Editing a minibinder against a HIT domain-containing protein

The target was a HIT domain-containing protein from Gammaproteobacteria.

Target sequence: MFELHSALERDCQRVGQLPLCDVLLMDERHYPWLILVPRVAGAKELIDLSASDERQFWQESRWASEVLQAIHQPDKLNVAALGNMVPQLHIHHIARFTTDAAWPKPVWGAVPAKAYDAGVLVQEASVVADHFAQRCSDFVSALL

Starting binder sequence: NNEERREIKRRLLRQFFPVYRQIDAIEYKLKKLEEDGDDDDDDEKKIELTIKLAILRAIKAAIKEMYEAAQ

Here is the predicted structure of the unmutated complex.
């Protein structure tokens, strides 16, 4: 029933599963970039979630923000639900630095995309997974 | 032991990712300064960034060596 959109599968490393959301790490090394995908079939907007799922989403969004802060100590977080190209509901959580390649602009369209070096994406995903596991006992890691 | 080895690797990765990203950010800034042409203020900034880049590249290599040794 629920199936992760092929573009998200292609462009991201799976980190694991929270009670509501799949946790993805974007293969874009300019910024630490998590994506939460509520496992609700057909959802395109946050308002498509039931009241209880929406409350759960905001808890999980809080954890994603805390994880980025703990690992990276960013100057700011950007949280956005931009879905014109991929209509499946997904919520970006991006650690931003005054020194990053796009600052102060949004990351979309700012600089050419740059993939992680081989094996490094999975290594960062493992660090992210450890921090989620510390915050949520129900977190299921996608990593070995 | 395995727990100690995992903790060492975890701490090395926490040091690695800030360095990894700082290198990218500096490389991008240097590329933009070279594209925008010469300015006296730009020349001073280019020297500063070039030195920082060399230092960060050395740190990145050292962290990588230590991580591989902890395998």
């Amino acid at each position: 029933m629920f199936e992760l959109h092929s573009a998200l599968e292609r462009d991201c490393q799976r980190v694991g599963q929270l009670p509501l959301c799949d946790v993805l790490l974007m293969d874009e090394r300019h910024y630490p970039w998590l994506i939460l995908v509520p496992r609700v079939a057909g959802a395109k907007e946050l308002i498509d979630l039931s009241a209880s799922d929406e409350r759960q989403f905001w808890q999980e969004s809080r954890w994603a923000s805390e994880v980025l802060q703990a690992i990276h100590q960013p100057d700011k977080l950007n949280v956005a639900a931009l879905g014109n190209m991929v209509p499946q509901l997904h919520i970006h959580h991006i650690a931003r630095f005054t020194t990053d390649a796009a600052w102060p602009k949004p990351v979309w369209g700012a600089v050419p995309a740059k993939a992680y070096d081989a094996g490094v994406l999975v290594q960062e995903a493992s660090v992210v997974a450890d921090h989620f596991a510390q915050r949520c006992s129900d977190f299921v890691s996608a990593l070995l | 032991n395995n727990e100690e080895r995992r903790e060492i690797k975890r701490r090395l990765l926490r040091q690695f990712f800030p360095v990894y990203r700082q290198i990218d950010a500096i490389e991008y800034k240097l590329k933009k300064l070279e594209e925008d042409g010469d300015d006296d203020d730009d020349d001073e900034k280019k020297i500063e960034l070039t030195i920082k880049l060399a230092i960060l590249r050395a740190i990145k290599a050292a962290i990588k060596e230590m991580y591989e040794a902890a395998q």

All structures and binding effects described here came from computation, and none was measured.

1. The first candidate carried the binder edits R21E/A25I, both in the first helix. R21 had formed a salt bridge with target E124, hydrogen-bonded to target Y116 and the backbone of R29, and rested against P32, while A25 only grazed target T99. The result was a large predicted loss, and the starting design remained the incumbent. The candidate could not be placed reliably on the target. Reversing a charge beside an acidic partner was a plausible cause, though the bulkier isoleucine may also have interfered.

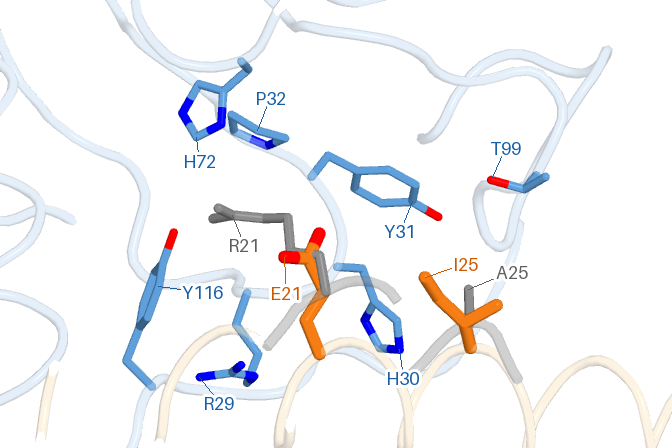
R21E/A25I, with old side chains in gray, new ones in orange and target residues, including R29, P32, T99 and Y116, in blue. Throughout, dashed lines are the polar contacts of just the one model drawn; the description keeps to bonds found in a majority of the models.

2. P18H replaced a proline in the binder's first helix that had no consistent contact with the target. A predicted gain followed, making this candidate the incumbent. The histidine only brushed target F97, but binder R21, A25 and Y28 picked up packing against target H30, A101 and P112, respectively, while binder L13 left target V127. Proline disrupts a helix's backbone hydrogen bonding, so its removal may have let this stretch sit better against the target.

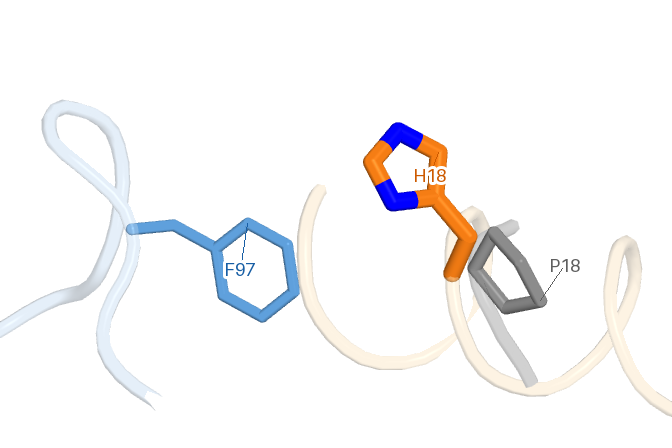
P18H beside target F97.

3. Y20W enlarged a binder residue that had hydrogen-bonded to target R29 and D117 and packed against them, Y116 and V120. This brought a large predicted loss, and the edit was dropped. No dependable bound arrangement emerged. The broad indole of tryptophan may have been too large for the space the tyrosine occupied.

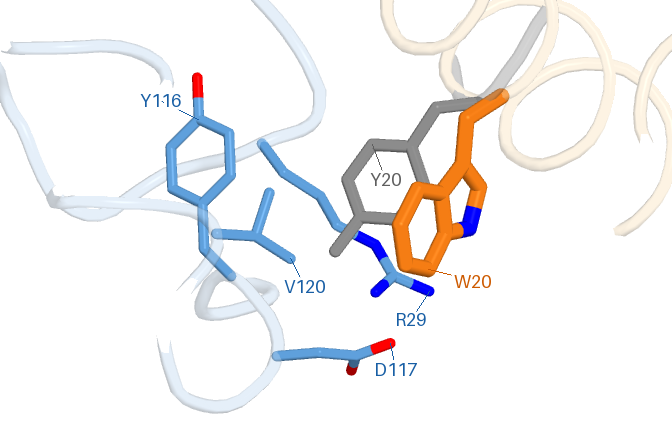
Y20W among target R29, Y116, D117 and V120.

4. Y20L/A25F changed the same tyrosine, with its hydrogen bonds to target R29 and D117, along with an alanine that now lay against target D100 and A101. The pair produced a large predicted loss. With the binding position uncertain, there were no new contacts to interpret. Phenylalanine may have crowded a spot where a methyl group already reached the target, but its effect could not be separated from that of the leucine.

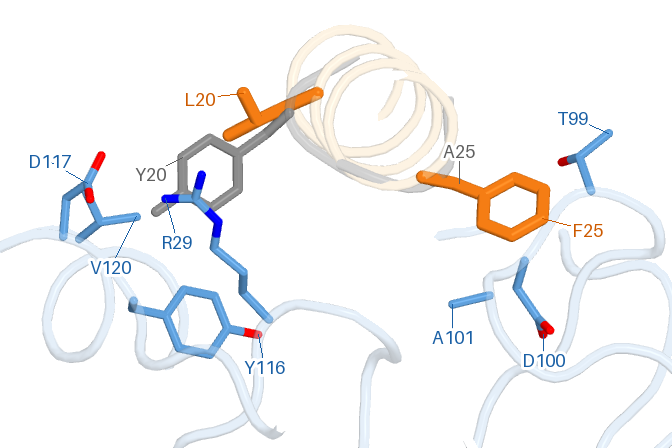
Y20L/A25F with target residues including R29, D100, A101 and D117.

5. F17V/R21I put branched aliphatic residues at both positions. Binder F17 had leaned on target V120 and E124, and R21 had combined its polar links to target R29, Y116 and E124 with packing along H30, Y31 and P32. Predicted binding was essentially unchanged, so the incumbent stayed. V17 touched target E124 and V127, and I21 met target P32, H72 and Y116. Binder L13 and R14 gained packing, while D24, A25 and Y28, farther along the helix, lost some. New nonpolar contacts may have offset the missing arginine interactions in this particular combination.

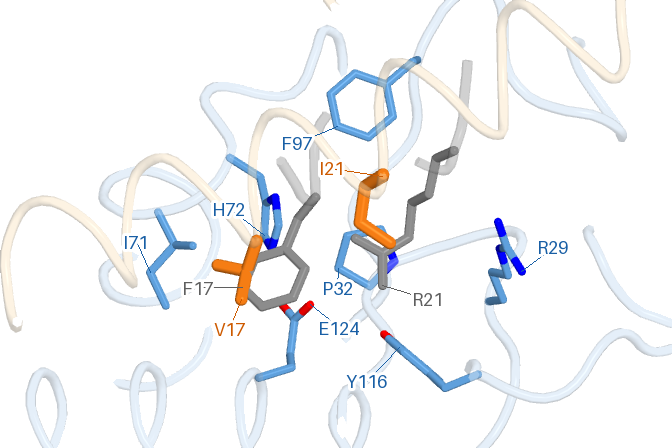
F17V/R21I with target residues including P32, H72, Y116 and E124.

6. In R21K/Y28F, lysine replaced the arginine linked to target R29, Y116 and E124, and phenylalanine replaced a tyrosine lying on target V111 and P112. The predicted loss was large, and the modelling failed to settle on a convincing complex. Lysine keeps the positive charge but lacks arginine's flat, hydrogen-bonding guanidinium group, so charge alone may have been insufficient. Removal of the tyrosine hydroxyl could also have contributed.

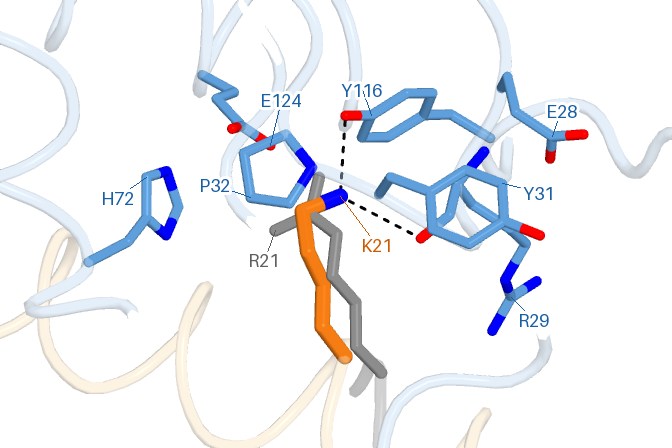
The R21K edit with target residues including R29, Y31, P32, Y116 and E124.

7. R21V/Y67H shortened the arginine that spanned the target's R29–P32 loop and E124, and changed a tyrosine in the binder's second helix that just reached target Q123. This candidate suffered a large predicted loss. Its placement was too uncertain to show contacts. Valine probably could not cover the distance that arginine had, although the pairing left each edit's share unknown.

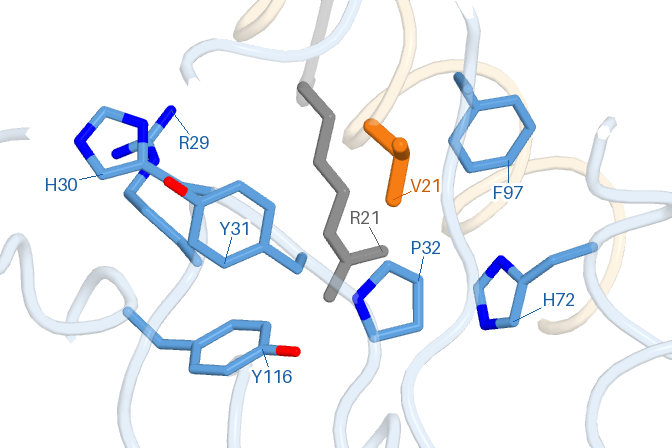
The R21V edit with target residues including R29, H30, Y31, P32 and Y116.

8. R14I/F17M altered neighbouring turns of the binder's first helix. R14 had only skimmed target A70 and I71, and F17 had packed against target V120 and E124. Together the edits gave a predicted gain and joined P18H in the incumbent. I14 settled against target I71 and V127, and M17 against target Y116 and V120. Binder R10 added packing with target V127 and a salt bridge to D130, while binder Y20 gave up contact with target V120 and the D117 backbone. Isoleucine likely suited its nonpolar neighbours better than a charged side chain had, and flexible methionine may have eased the fit, but neither was tested alone.

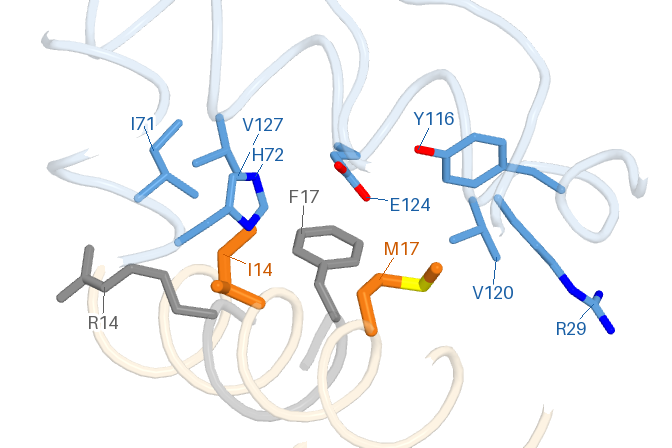
R14I/F17M with target residues including I71, Y116, V120, E124 and V127.

9. H18K/R21I replaced a histidine that by now packed against target F97, plus the arginine tied to target R29, Y116 and E124. A large predicted loss resulted, and the binder shifted on the target. K18 hydrogen-bonded to target Q73 and I21 touched target P32 and F97, while binder R10 and I14 both came away from target V127. Isoleucine at binder position 21 had been tolerated in candidate 5, so either the lysine was harmful or that tolerance depended on the surrounding residues.

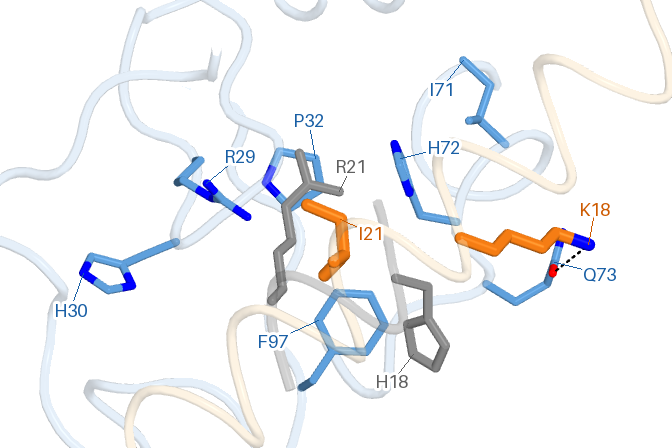
H18K/R21I with target residues including R29, P32, Q73 and F97.

10. H18F/D24N/Y28R ran along the binder's first helix. H18 had rested on target F97, D24 had formed salt bridges with target R29 and K114, and Y28 had covered target V111 and P112. The outcome was a large predicted loss, with no trustworthy binding geometry. Neutralizing the aspartate and adding an arginine made this stretch more positive near basic target residues, a plausible mismatch. Arginine may also have been a poor substitute for a ring on a nonpolar patch, though no single edit could be blamed.

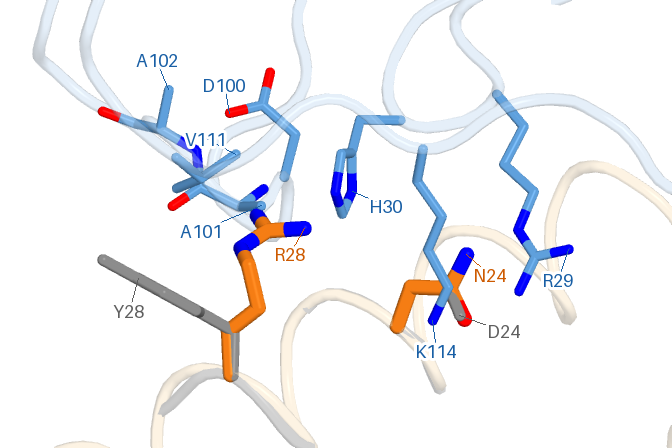
The D24N/Y28R edits, with the candidate laid onto the incumbent's pose, near target residues including R29, V111 and K114.

11. L13F put an aromatic ring in place of a binder leucine that touched target Q123. Predicted binding held about level, and the edit was not kept. F13 reached target V120, Q123, E124 and V127, and binder Y67 gained a hydrogen bond to target Q123. The ring evidently had room along the target helix, but the contacts did not explain why wider coverage brought no benefit.

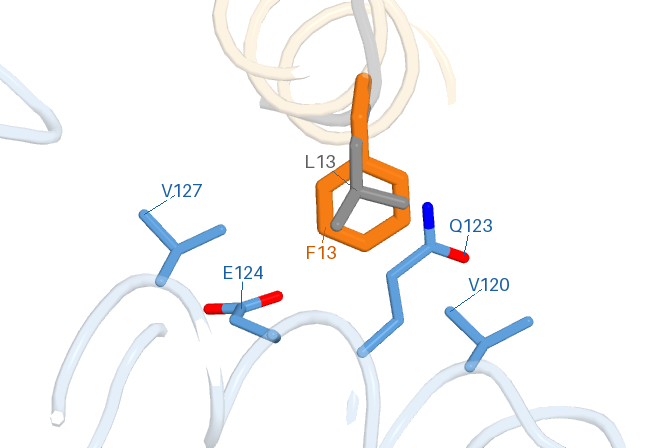
L13F beside target V120, Q123, E124 and V127.

12. N1G removed the side chain from the binder's N-terminal loop residue, which had no lasting contact with the target. There was no appreciable predicted change, and the incumbent stood. Glycine made no regular contact either, presumably because this end lay away from the interface.

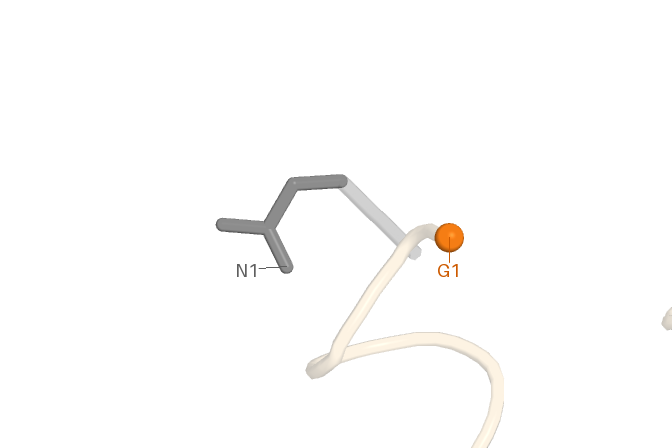
N1G, with the old binder laid onto the new pose and no target residue close enough to draw.

13. L13I/M17F exchanged the leucine beside target Q123 for its isomer and restored phenylalanine where methionine had touched target Y116 and V120. The combination showed a predicted loss. I13 made only glancing contact with target V127, and F17 packed against target V120, Q123 and E124. Binder Y20 recovered its contacts with target V120 and the D117 backbone, but binder R10 lost target V127. Poorer packing by isoleucine, the rigid ring at binder position 17, or both may have been responsible.

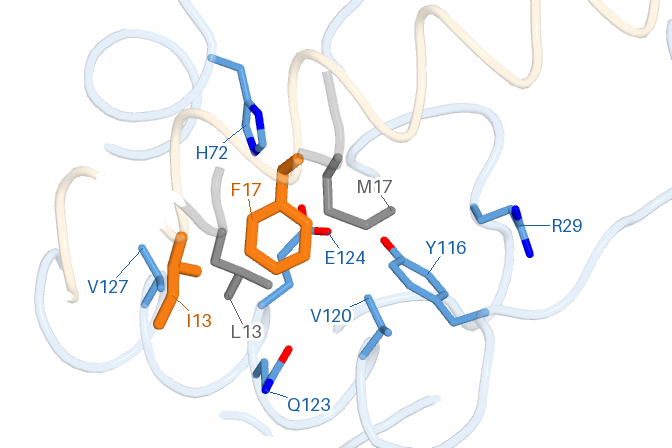
L13I/M17F with target residues including Y116, V120, Q123, E124 and V127.

14. L13Q/H18V made the binder residue next to target Q123 polar and the one on target F97 smaller and branched. The prediction was a large loss. Q13 lay against target V127, while V18 scarcely reached target I71 and no longer packed against F97. Binder R10, M17 and R21 lost packing with target V127, Y116 and H30, respectively, despite some new contacts by binder M17 and Y20. Valine's short reach and modest helix preference offered one explanation, and the removal of a hydrophobic leucine another.

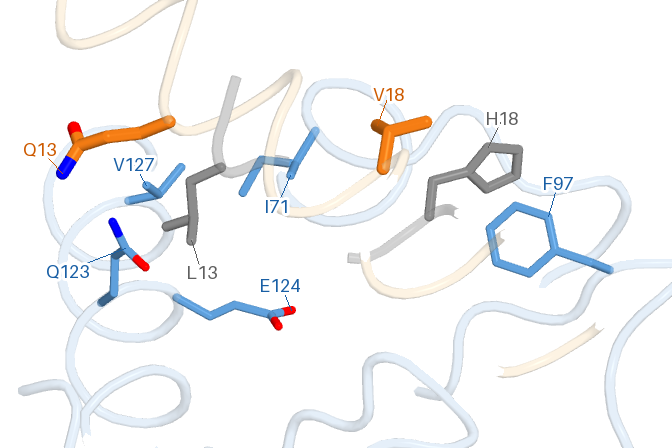
L13Q/H18V with target I71, F97, Q123, E124 and V127.

15. R10E/M17L reversed the charge of an arginine that had packed against target V127 and paired with D130, and replaced the methionine on target Y116 and V120. The candidate achieved a predicted gain and became the incumbent. E10 kept the contact with target V127 and hydrogen-bonded to H131, although it sat near the like charge of D130. L17 packed against target E124, and binder Y20 regained target V120 and the D117 backbone. These additions may have outweighed the repulsion, but it was also possible that the leucine supplied the benefit while the glutamate was merely tolerated.

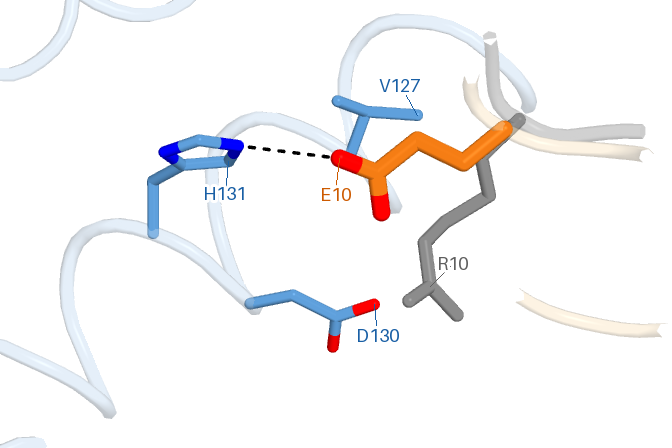
The R10E edit beside target V127, D130 and H131.

16. N2E introduced a negative charge at the start of the binder's first helix, where asparagine had no persistent target partner. Neither a gain nor a loss of note was predicted, so the edit was left out. The glutamate also found no partner, consistent with a position too remote to matter.

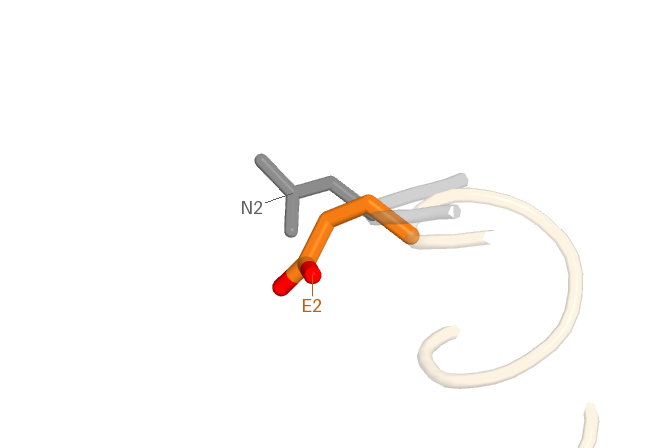
N2E, with no target residue near enough to be drawn.

17. R21V, this time alone, removed the arginine that hydrogen-bonded to target Y116 and the R29 backbone, paired with E124 and lay along H30, Y31 and P32. It caused a large predicted loss. Valine packed only against target F97. Some packing appeared elsewhere, but binder E10 left target V127, binder Y20 lost its hydrogen bond to target R29, and binder D24 lost its packing against target K114. This isolated edit suggested that a short nonpolar side chain could not by itself replace arginine's reach and polar bonds.

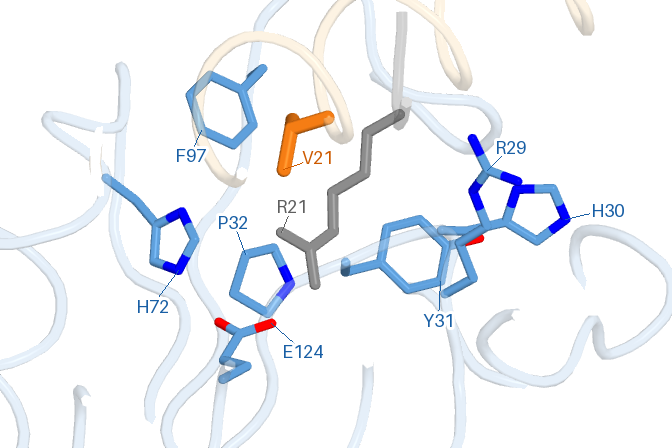
R21V with target residues including R29, H30, P32, F97 and E124.

18. L13F/F16W/Y20I redistributed the aromatic residues of the binder's first helix. L13 had touched target Q123, F16 had grazed target V120, and Y20 had hydrogen-bonded to target R29 and D117 while packing against them and V120. A predicted gain made this candidate the incumbent. F13 spread across target V120, Q123, E124 and V127, W16 rested on target V120, and I20 only brushed target R29. Binder I14 also gained contact with target H72. Broader packing along the target helix may have more than repaid the lost hydrogen bonds. L13F alone had been neutral in an earlier incumbent, so the benefit probably involved the accompanying edits or the changed background.

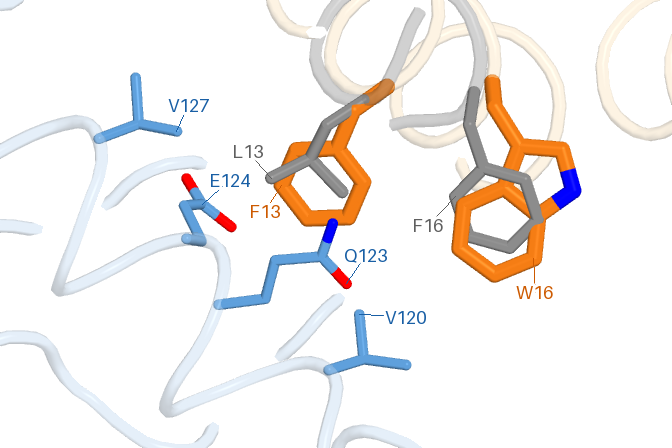
The L13F/F16W edits beside target V120, Q123, E124 and V127.

Candidate 18 was the best design overall, with a large predicted gain over the start and a confidently modelled interface. It carried R10E/L13F/R14I/F16W/F17L/P18H/Y20I, accumulated through candidates 2, 8, 15 and 18.

Final binder sequence: NNEERREIKERLFIQWLHVIRQIDAIEYKLKKLEEDGDDDDDDEKKIELTIKLAILRAIKAAIKEMYEAAQ

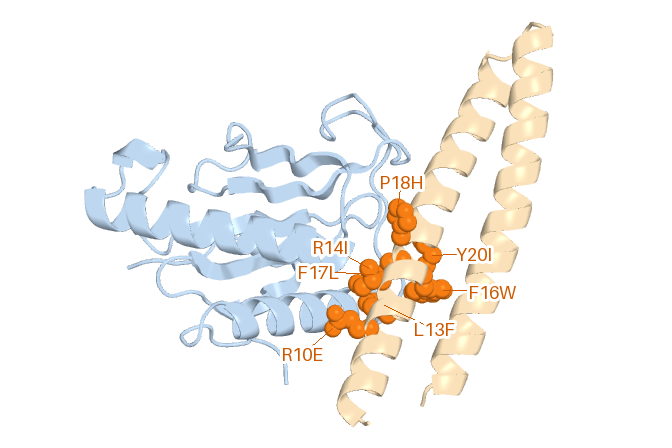
The whole final complex, with the target in pale blue, the binder in pale orange and side chains that differ from the start as orange spheres.

The predictions favored a binder that presented one helix to this target, with hydrophobic packing followed by charged anchors. Arginine at binder position 21 had the strongest support, linking the target's R29–P32 loop with Y116 and E124. Every candidate that replaced it showed a large predicted loss except F17V/R21I, which broke even. Beyond it, the favored design kept an acidic D24 against target R29 and K114, a small A25 against target A101, and an aromatic Y28 on target V111 and P112. These positions were only edited in combinations, so their individual importance remained an inference.

Earlier in the helix, the predictions favored aromatic F13 and W16 near target V120, aliphatic I14 against target I71 and H72, and L17 against target E124. Histidine was preferred to proline at binder position 18, beside target F97. At the margins, binder E10 hydrogen-bonded to target H131, and Y67 from the binder's second helix did so to target Q123. Binder position 20 did not need tyrosine's hydrogen bonds when isoleucine came with F13 and W16.

The clearest things to avoid in the binder, each isolated by a single edit, were proline at 18, tryptophan at 20 and valine at 21. With less certainty, the predictions also argued against bulky residues at 25 and against making positions 24 and 28 more positive near the target's basic side chains.